The surface this nanobody covered belongs to a RelE/ParE family toxin from an Actinomycetes type II toxin-antitoxin system. It ran from a strand near the toxin's N-terminus across two helical stretches, mixing hydrophobic and acidic side chains. No experiment stands behind the structures or binding outcomes here; all are predictions.

The target: MTYEIVWSDGAIDHLAALNERHPEAAALITAGVYDLAANPRPANASRLGGSDVYRLLLGYYRVLYEVQDKTVTVDVLSVGRSDRAR

The starting nanobody, numbered sequentially rather than by an antibody scheme: EVQLVESGGGLVQPGGSLRLSCAASGRTTKPPLMAWYRQAPGKGRELVAGIVLFVIIKYADSVKGRFTISRDNAKNTLYLQMNSLRPEDTAVYYCAASTVIAVGDSPFSESNFDYWGQGTLVTVSS

This is the structural model for those sequences.
Amino acid sequence: MTYEIVWSDGAIDHLAALNERHPEAAALITAGVYDLAANPRPANASRLGGSDVYRLLLGYYRVLYEVQDKTVTVDVLSVGRSDRAR
Amino acid sequence: EVQLVESGGGLVQPGGSLRLSCAASGRTTKPPLMAWYRQAPGKGRELVAGIVLFVIIKYADSVKGRFTISRDNAKNTLYLQMNSLRPEDTAVYYCAASTVIAVGDSPFSESNFDYWGQGTLVTVSS
Repeated sequence: MTYEIVWSDGAIDHLAALNERHPEAAALITAGVYDLAANPRPANASRLGGSDVYRLLLGYYRVLYEVQDKTVTVDVLSVGRSDRAR
Repeated sequence: EVQLVESGGGLVQPGGSLRLSCAASGRTTKPPLMAWYRQAPGKGRELVAGIVLFVIIKYADSVKGRFTISRDNAKNTLYLQMNSLRPEDTAVYYCAASTVIAVGDSPFSESNFDYWGQGTLVTVSS
């Protein structure tokens, strides 16, 4: 089963800003998000609270996304830095 | 819903240059999947160049090294810079977009694009 990936305008803005400064990071994030289509709950993601929102960890960056199993969709909400290495 | 409006087409000599623009507007202004297609008289529509987000870029073999696709996120605009134009580049050029990224197929299959502009005519002739 393959999930469709939907990007909010806000998440696109975050990725565009990152791509200007760190294009390799934008590529890493794009690849990691693409992998969610086959596995929306990978080992490097954790559920936030009692919601369907997840945090995907990719190096120094994280992606917030929501899994909608009924519509087989992943909604990408934001891209940003994870907490620093602490 | 995405609305796409192309501009920049025209008549140009062989070896000349043009830059096409495609302004995106509507409910979603930043579709993650965008492309340029073209259709020459009597032929099917073919991919010229496509872009996923800002990262994954594909060109048709016939335009590699001559055409450049890019997007300006602040202006919600997709560009196609066309250099070293040839008579066989004569076609109506279409901007296309999708609000989703489909996995499992080529992202630039024509069927993945739900939104299309009206087209802009490029004529390369002496």

We compare each mutant with its parent, the best design up to that point.

## I57K and S106G

With I57K in CDR2 and S106G in CDR3, predicted affinity was gained. Neither position held a steady contact before or after. The binder's Ile56 newly met target Thr30, so the benefit may have been indirect. Both mutations were carried forward.

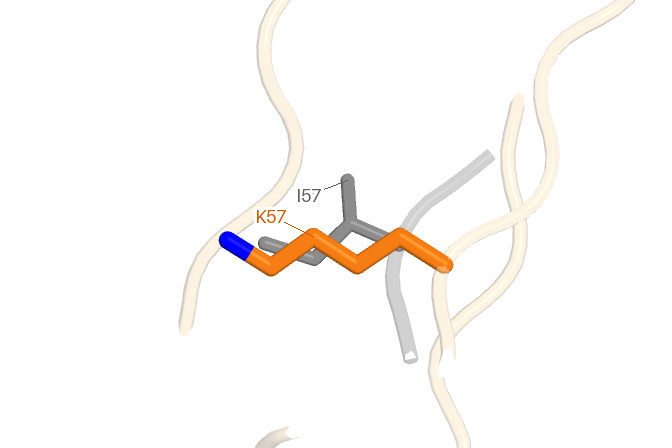
I57K, with no target residue near enough to draw; close-ups show old side chains gray, new ones orange and target residues blue. Only one of the repeated predictions is pictured each time, with dashes for its possible hydrogen bonds; the discussion ignores those that don't recur across predictions.

## L53V and F54M

Consider L53V and F54M, both in CDR2: predicted affinity was lowered. Val53 kept leucine's target partners, Trp7, Leu15 and Thr30, and added Ile12, while Met54 lost target Leu15. Perhaps the original pair filled this hydrophobic patch better. The parent stayed.

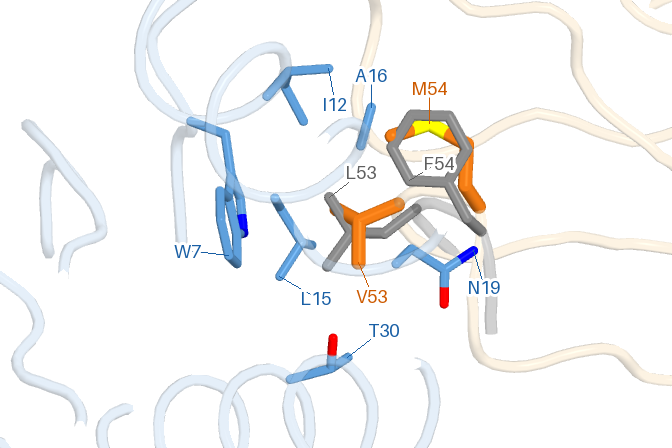
L53V and F54M with target Trp7, Ile12, Leu15, Ala16 and Thr30.

## T29S and K30R

The CDR1 mutant T29S/K30R was predicted to bind far worse. Ser29 lost threonine's hydrogen bond to target Asp9. Arg30 kept the salt bridge to target Asp13 but stopped packing against Asp9, and framework Asn73 lost its hydrogen bond to Asp13. Even conservative mutations can apparently unsettle a polar network.

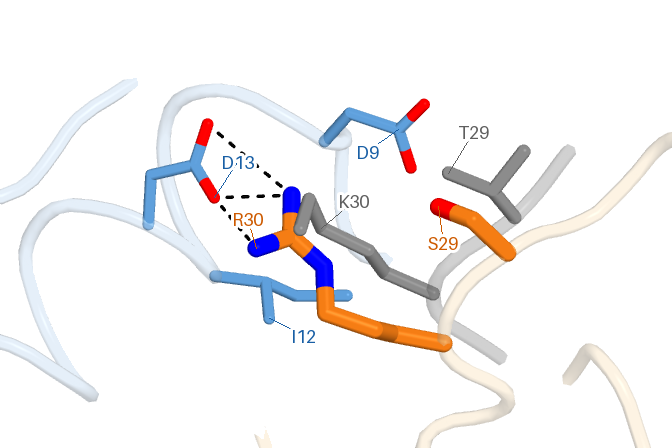
T29S and K30R with target Asp9, Ile12 and Asp13.

## T29R and I56E

We would expect the T29R/I56E mutant to bind more weakly than its parent. Arg29 still reached target Asp9, through a backbone hydrogen bond. Ile56 had rested against target Thr30 and Tyr34, whereas glutamate only grazed Tyr34, plausibly because a charge suits that surface poorly.

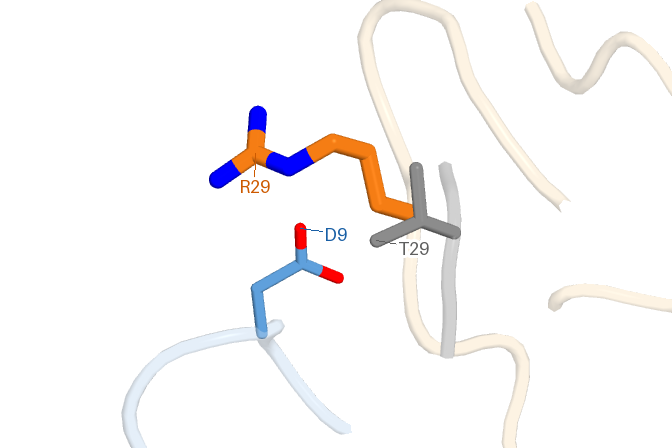
T29R with target Asp9.

## V55G and A102R

The V55G/A102R mutant was a stronger predicted binder and became the parent. Gly55 gave up valine's contact with target Ala27. In CDR3, Ala102 had scarcely reached target Glu4, but arginine packed against it and formed a salt bridge. The binder's Leu53 also gained target Ile12, and its Pro107 gained target Tyr34. The charge pair is a tempting explanation, though neither mutation was tested alone.

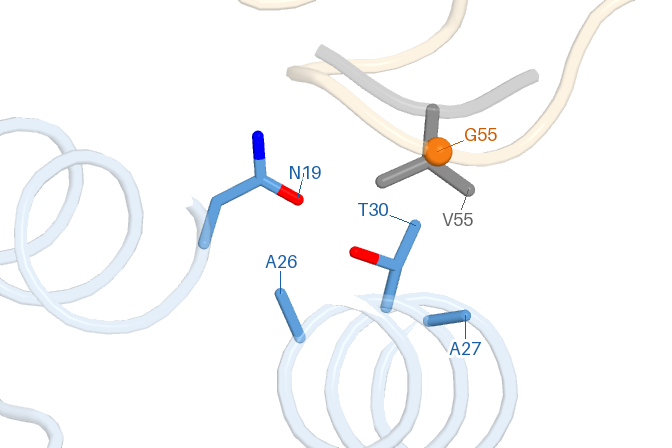
V55G with target Asn19, Ala26, Ala27 and Thr30.

## P31F and K57I

As a result of P31F and K57I, computed affinity rose. Phe31 in CDR1 brushed target Ile12, where proline had made no steady contact. Position 57, now isoleucine again, remained off the target, and the binder's Phe54 lost Ile12. These contacts hardly explain the gain. Both mutations were kept.

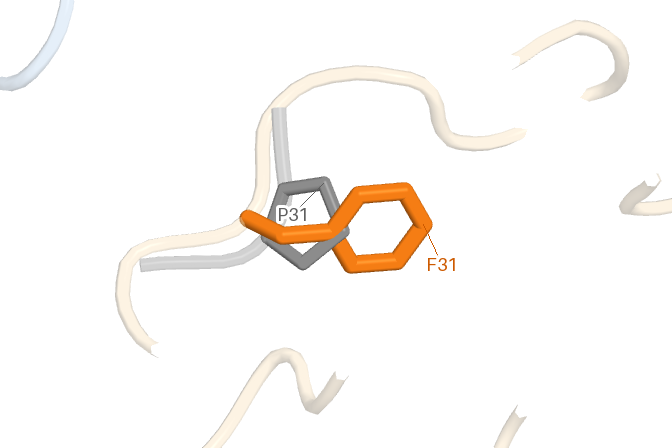
P31F, with no target residue near enough to draw.

## I56L and I101V

Take I56L with I101V: modelled affinity fell below the parent's. Leu56 kept target Thr30 and Tyr34 and added Ala31. Val101, in CDR3, preserved the backbone hydrogen bond to target Ile5 but no longer packed against that residue, suggesting that valine was too short.

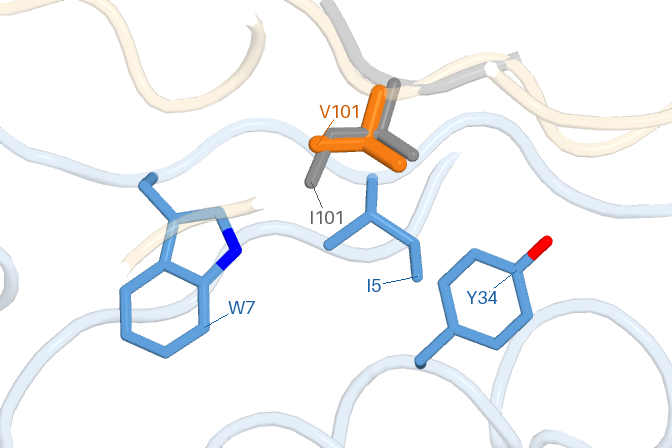
I101V with target Ile5, Trp7 and Tyr34.

## P32K and I56M

The P32K/I56M mutant bound far worse in the prediction. Lys32 kept proline's contact with target Trp7 and added Ile12, while Met56 retained target Thr30 and Tyr34. Elsewhere, the binder's Lys30 came off target Asp9, and its Asn73 lost the hydrogen bond to Asp13. Replacing a rigid proline may have shifted CDR1.

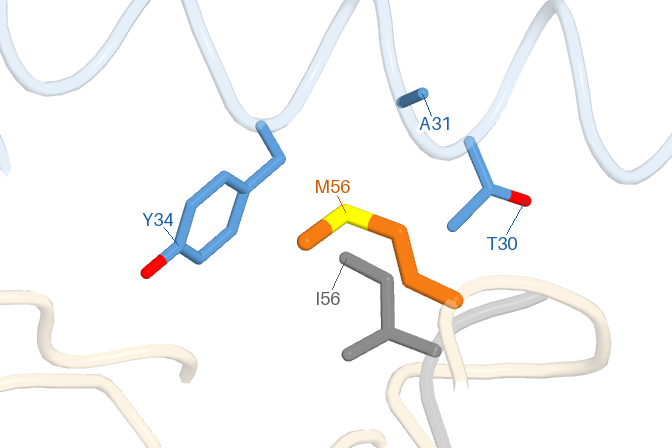
I56M with target Thr30, Ala31 and Tyr34.

## K30N and G55Q

One would expect K30N with G55Q to bind much more weakly. Gln55 gained a hydrogen bond to target Asn19 and packed against Ala27 and Thr30, which glycine had only skimmed. But Asn30 lost lysine's salt bridge to target Asp13, and the binder's Asn73 lost its hydrogen bond there too. The missing charge may have outweighed the additions.

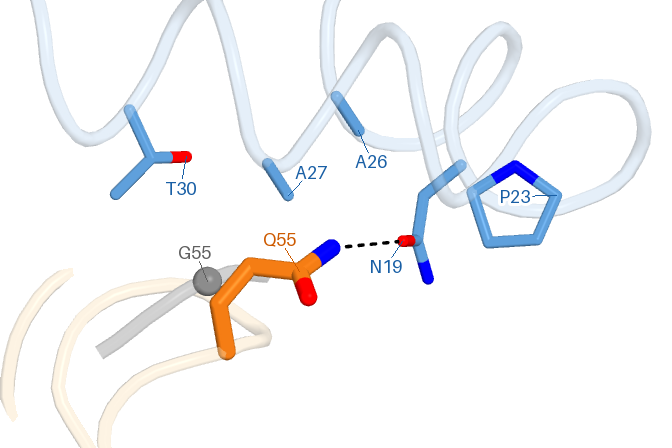
G55Q with target Asn19, Ala27 and Thr30.

## P32L and L53E

The P32L/L53E mutant was a far weaker predicted binder. No reliable bound structure emerged, so we have no new contacts to read. Leu53 had sat among target Trp7, Ile12, Leu15 and Thr30, with the binder's Pro32 also on Trp7. Burying a carboxylate there would probably be costly.

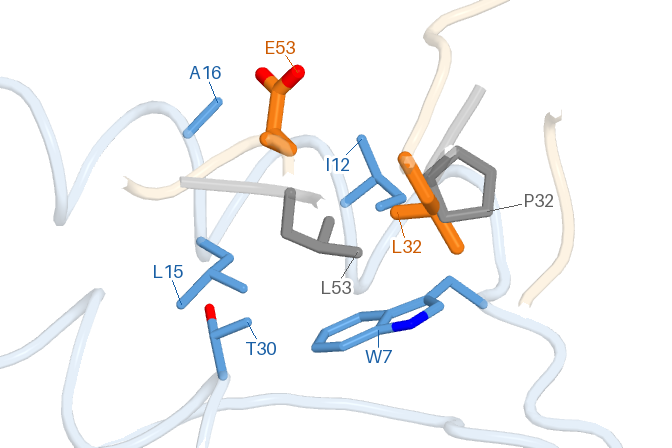
P32L and L53E with target Trp7, Ile12, Leu15 and Thr30.

## F54W and P107L

With F54W and P107L, predicted affinity declined. Trp54 kept target Leu15, Ala16 and Asn19 and added Ile12, and Leu107 met target Tyr34 as proline had. The contacts leave this loss unexplained.

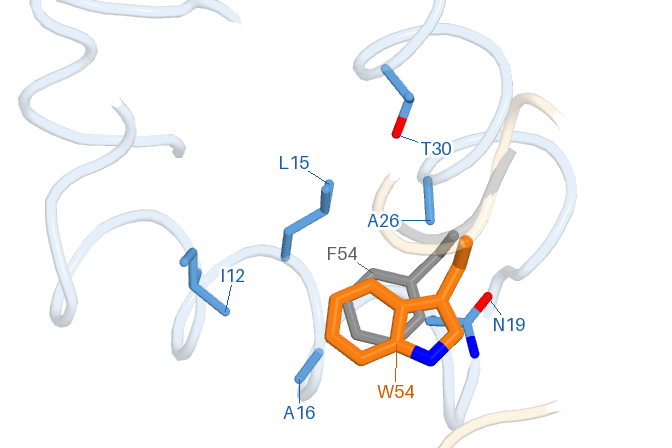
F54W with target Ile12, Leu15, Ala16 and Asn19.

## F31T and G55E

Now consider F31T and G55E: computed affinity was lowered. Thr31 lost the light touch on target Ile12, and the binder's Leu53 also left that residue. Glu55 settled against target Ala27, which offers a charge nothing to pair with. Either mutation could have been responsible.

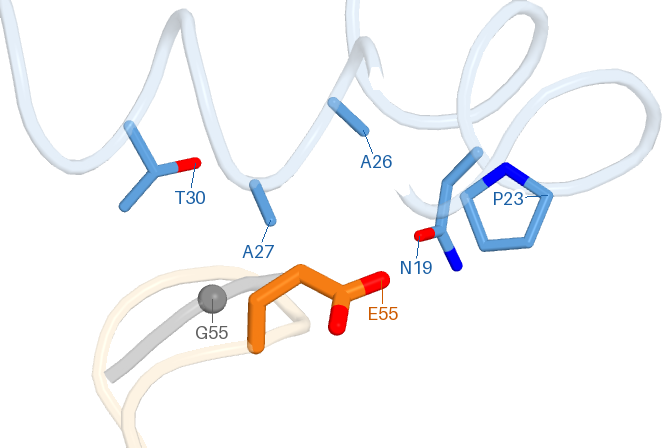
G55E with target Asn19, Ala26, Ala27 and Thr30.

## F31M and I101L

The F31M/I101L mutant was modelled as binding worse. Met31 grazed target Ile12 much as phenylalanine had. Leu101 kept its backbone bond and packing with target Ile5 but lost Tyr34, although the binder's Val103 picked up target Thr2. Isoleucine's shape may be what let it span both Ile5 and Tyr34.

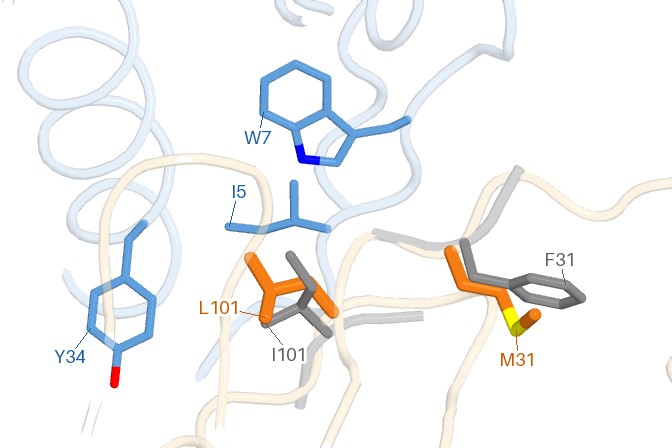
F31M and I101L with target Ile5, Trp7 and Tyr34.

## I56L and I101P

We would expect much weaker binding from I56L with I101P. This mutant could not be placed on the target with confidence. Proline lacks an amide hydrogen and constrains the chain, so it may have broken the backbone pairing between the binder's position 101 and target Ile5.

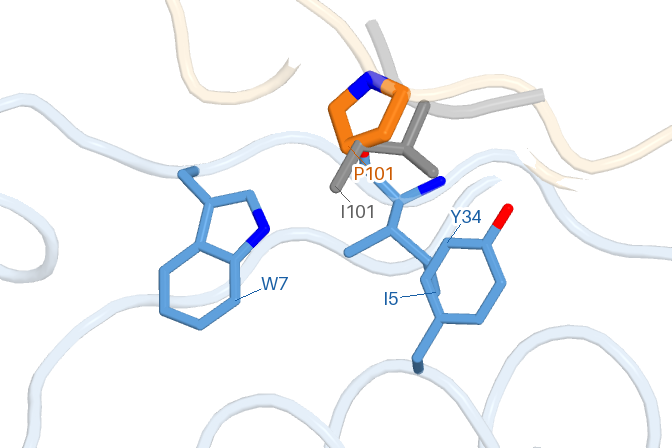
I101P with target Ile5, Trp7 and Tyr34.

## L53S and I101K

The L53S/I101K mutant was computed to be a far weaker binder, with no dependable bound arrangement. Serine probably left the patch around target Trp7 and Leu15 underfilled, while lysine would have put a charge where isoleucine had met target Ile5 and Tyr34.

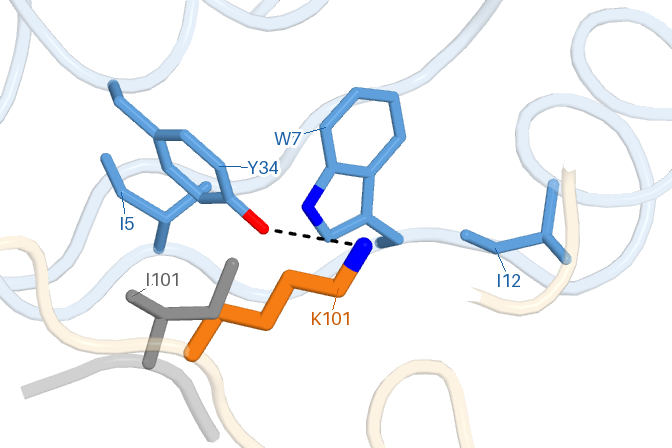
I101K with target Ile5, Trp7, Ile12 and Tyr34.

## L53W and I101V

As a result of L53W and I101V, much predicted affinity was lost. Trp53 reached the same target residues as leucine, and Val101 again lost its packing against target Ile5. The binder's Lys30 left target Asp9, and its Asn73 left Asp13 and Ala16. The drop exceeded that of the earlier valine mutant, suggesting that the bulky indole displaced neighbouring contacts.

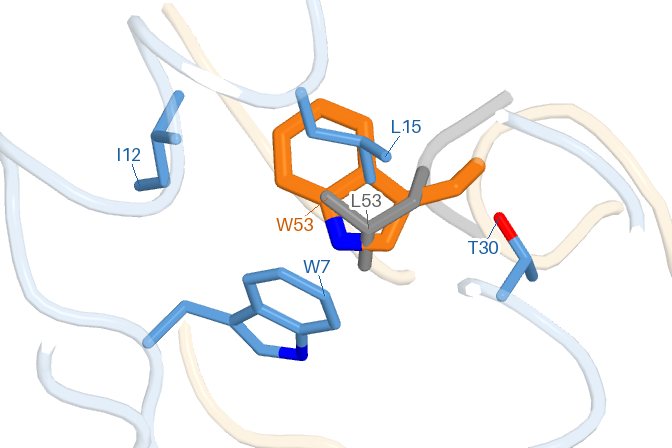
L53W with target Trp7, Ile12, Leu15 and Thr30.

## P32L and L53I

Take P32L with L53I: predicted affinity was lowered. Leu32 kept target Trp7 and added Val6 and Ile12, and the binder's Val52 gained target Tyr34. However, Ile53 lost target Leu15, and the binder's Lys30 lost target Asp9. Fit seems to have mattered more than added contacts.

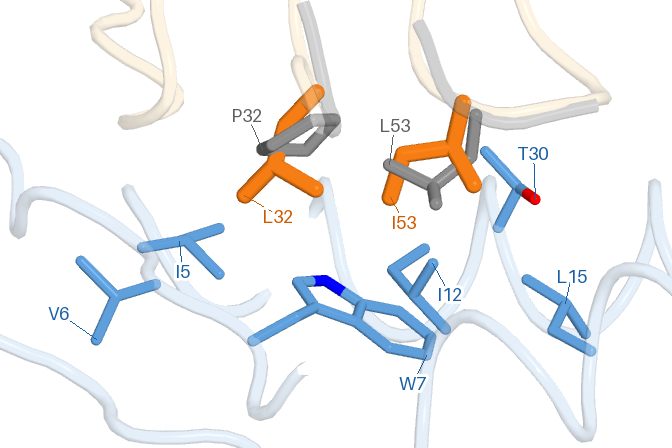
P32L and L53I with target Val6, Trp7, Ile12 and Leu15.

## K30R and K58E

The K30R/K58E mutant was predicted to bind about as well as the parent, which stayed. Arg30 kept target Asp9 and the Asp13 salt bridge and added Ile12, though the binder's Pro32 lost target Trp7. Position 58 in CDR2 made no steady contact either way. This hints that T29S drove the earlier T29S/K30R loss, although the parents differed.

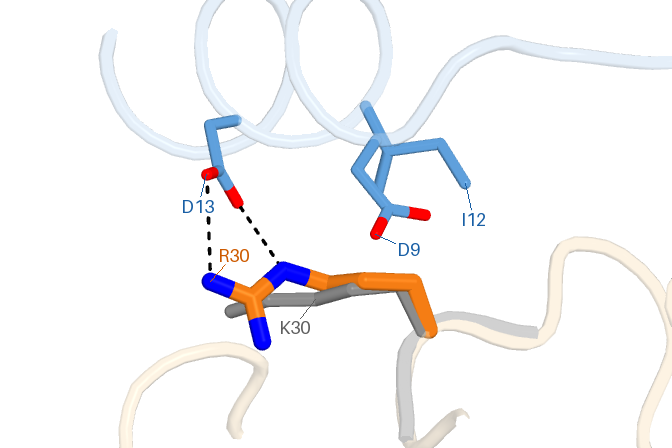
K30R with target Asp9, Ile12 and Asp13.

## What this target wants

The best design was the parent formed by P31F and K57I. It differed from the start by P31F, V55G, A102R and S106G, and was predicted to bind far better, with a confidently modelled interface.

Its sequence: EVQLVESGGGLVQPGGSLRLSCAASGRTTKFPLMAWYRQAPGKGRELVAGIVLFGIIKYADSVKGRFTISRDNAKNTLYLQMNSLRPEDTAVYYCAASTVIRVGDGPFSESNFDYWGQGTLVTVSS

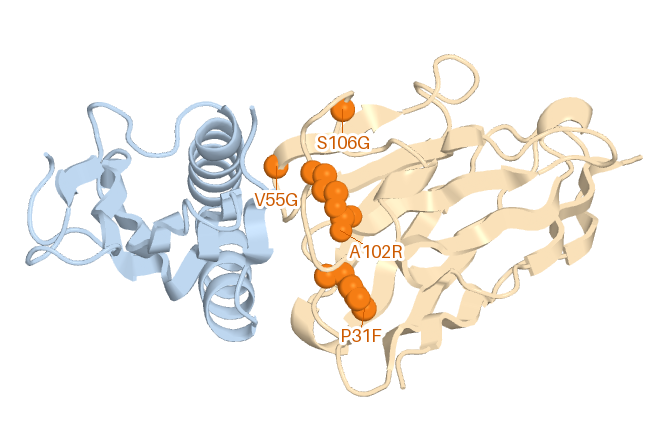
The final complex, target pale blue and binder pale orange, with side chains that differ from the start as orange spheres.

The predictions favored a closely fitted hydrophobic centre: the binder's Leu53 among target Trp7, Ile12, Leu15 and Thr30, flanked by its own Pro32 and Phe54. They favored isoleucine at binder position 101, pairing its backbone with target Ile5 while reaching Tyr34, a ring also covered by the binder's Ile56, Val103 and Pro107.

Around that centre, they favored positive charges facing the target's acids, with lysine or perhaps arginine at binder position 30 for Asp13, and Arg102 for Glu4. The binder's Thr29 and Asn73 appeared worth keeping as polar partners, along with Phe31 and a small Gly55.

Because the mutations came in pairs, these individual preferences remain inferences. Still, the predictions argued against charge at binder positions 32, 53, 56 or 101, against resizing or rebranching 53 and 101, against proline at 101, and against giving up the positive charge at 30.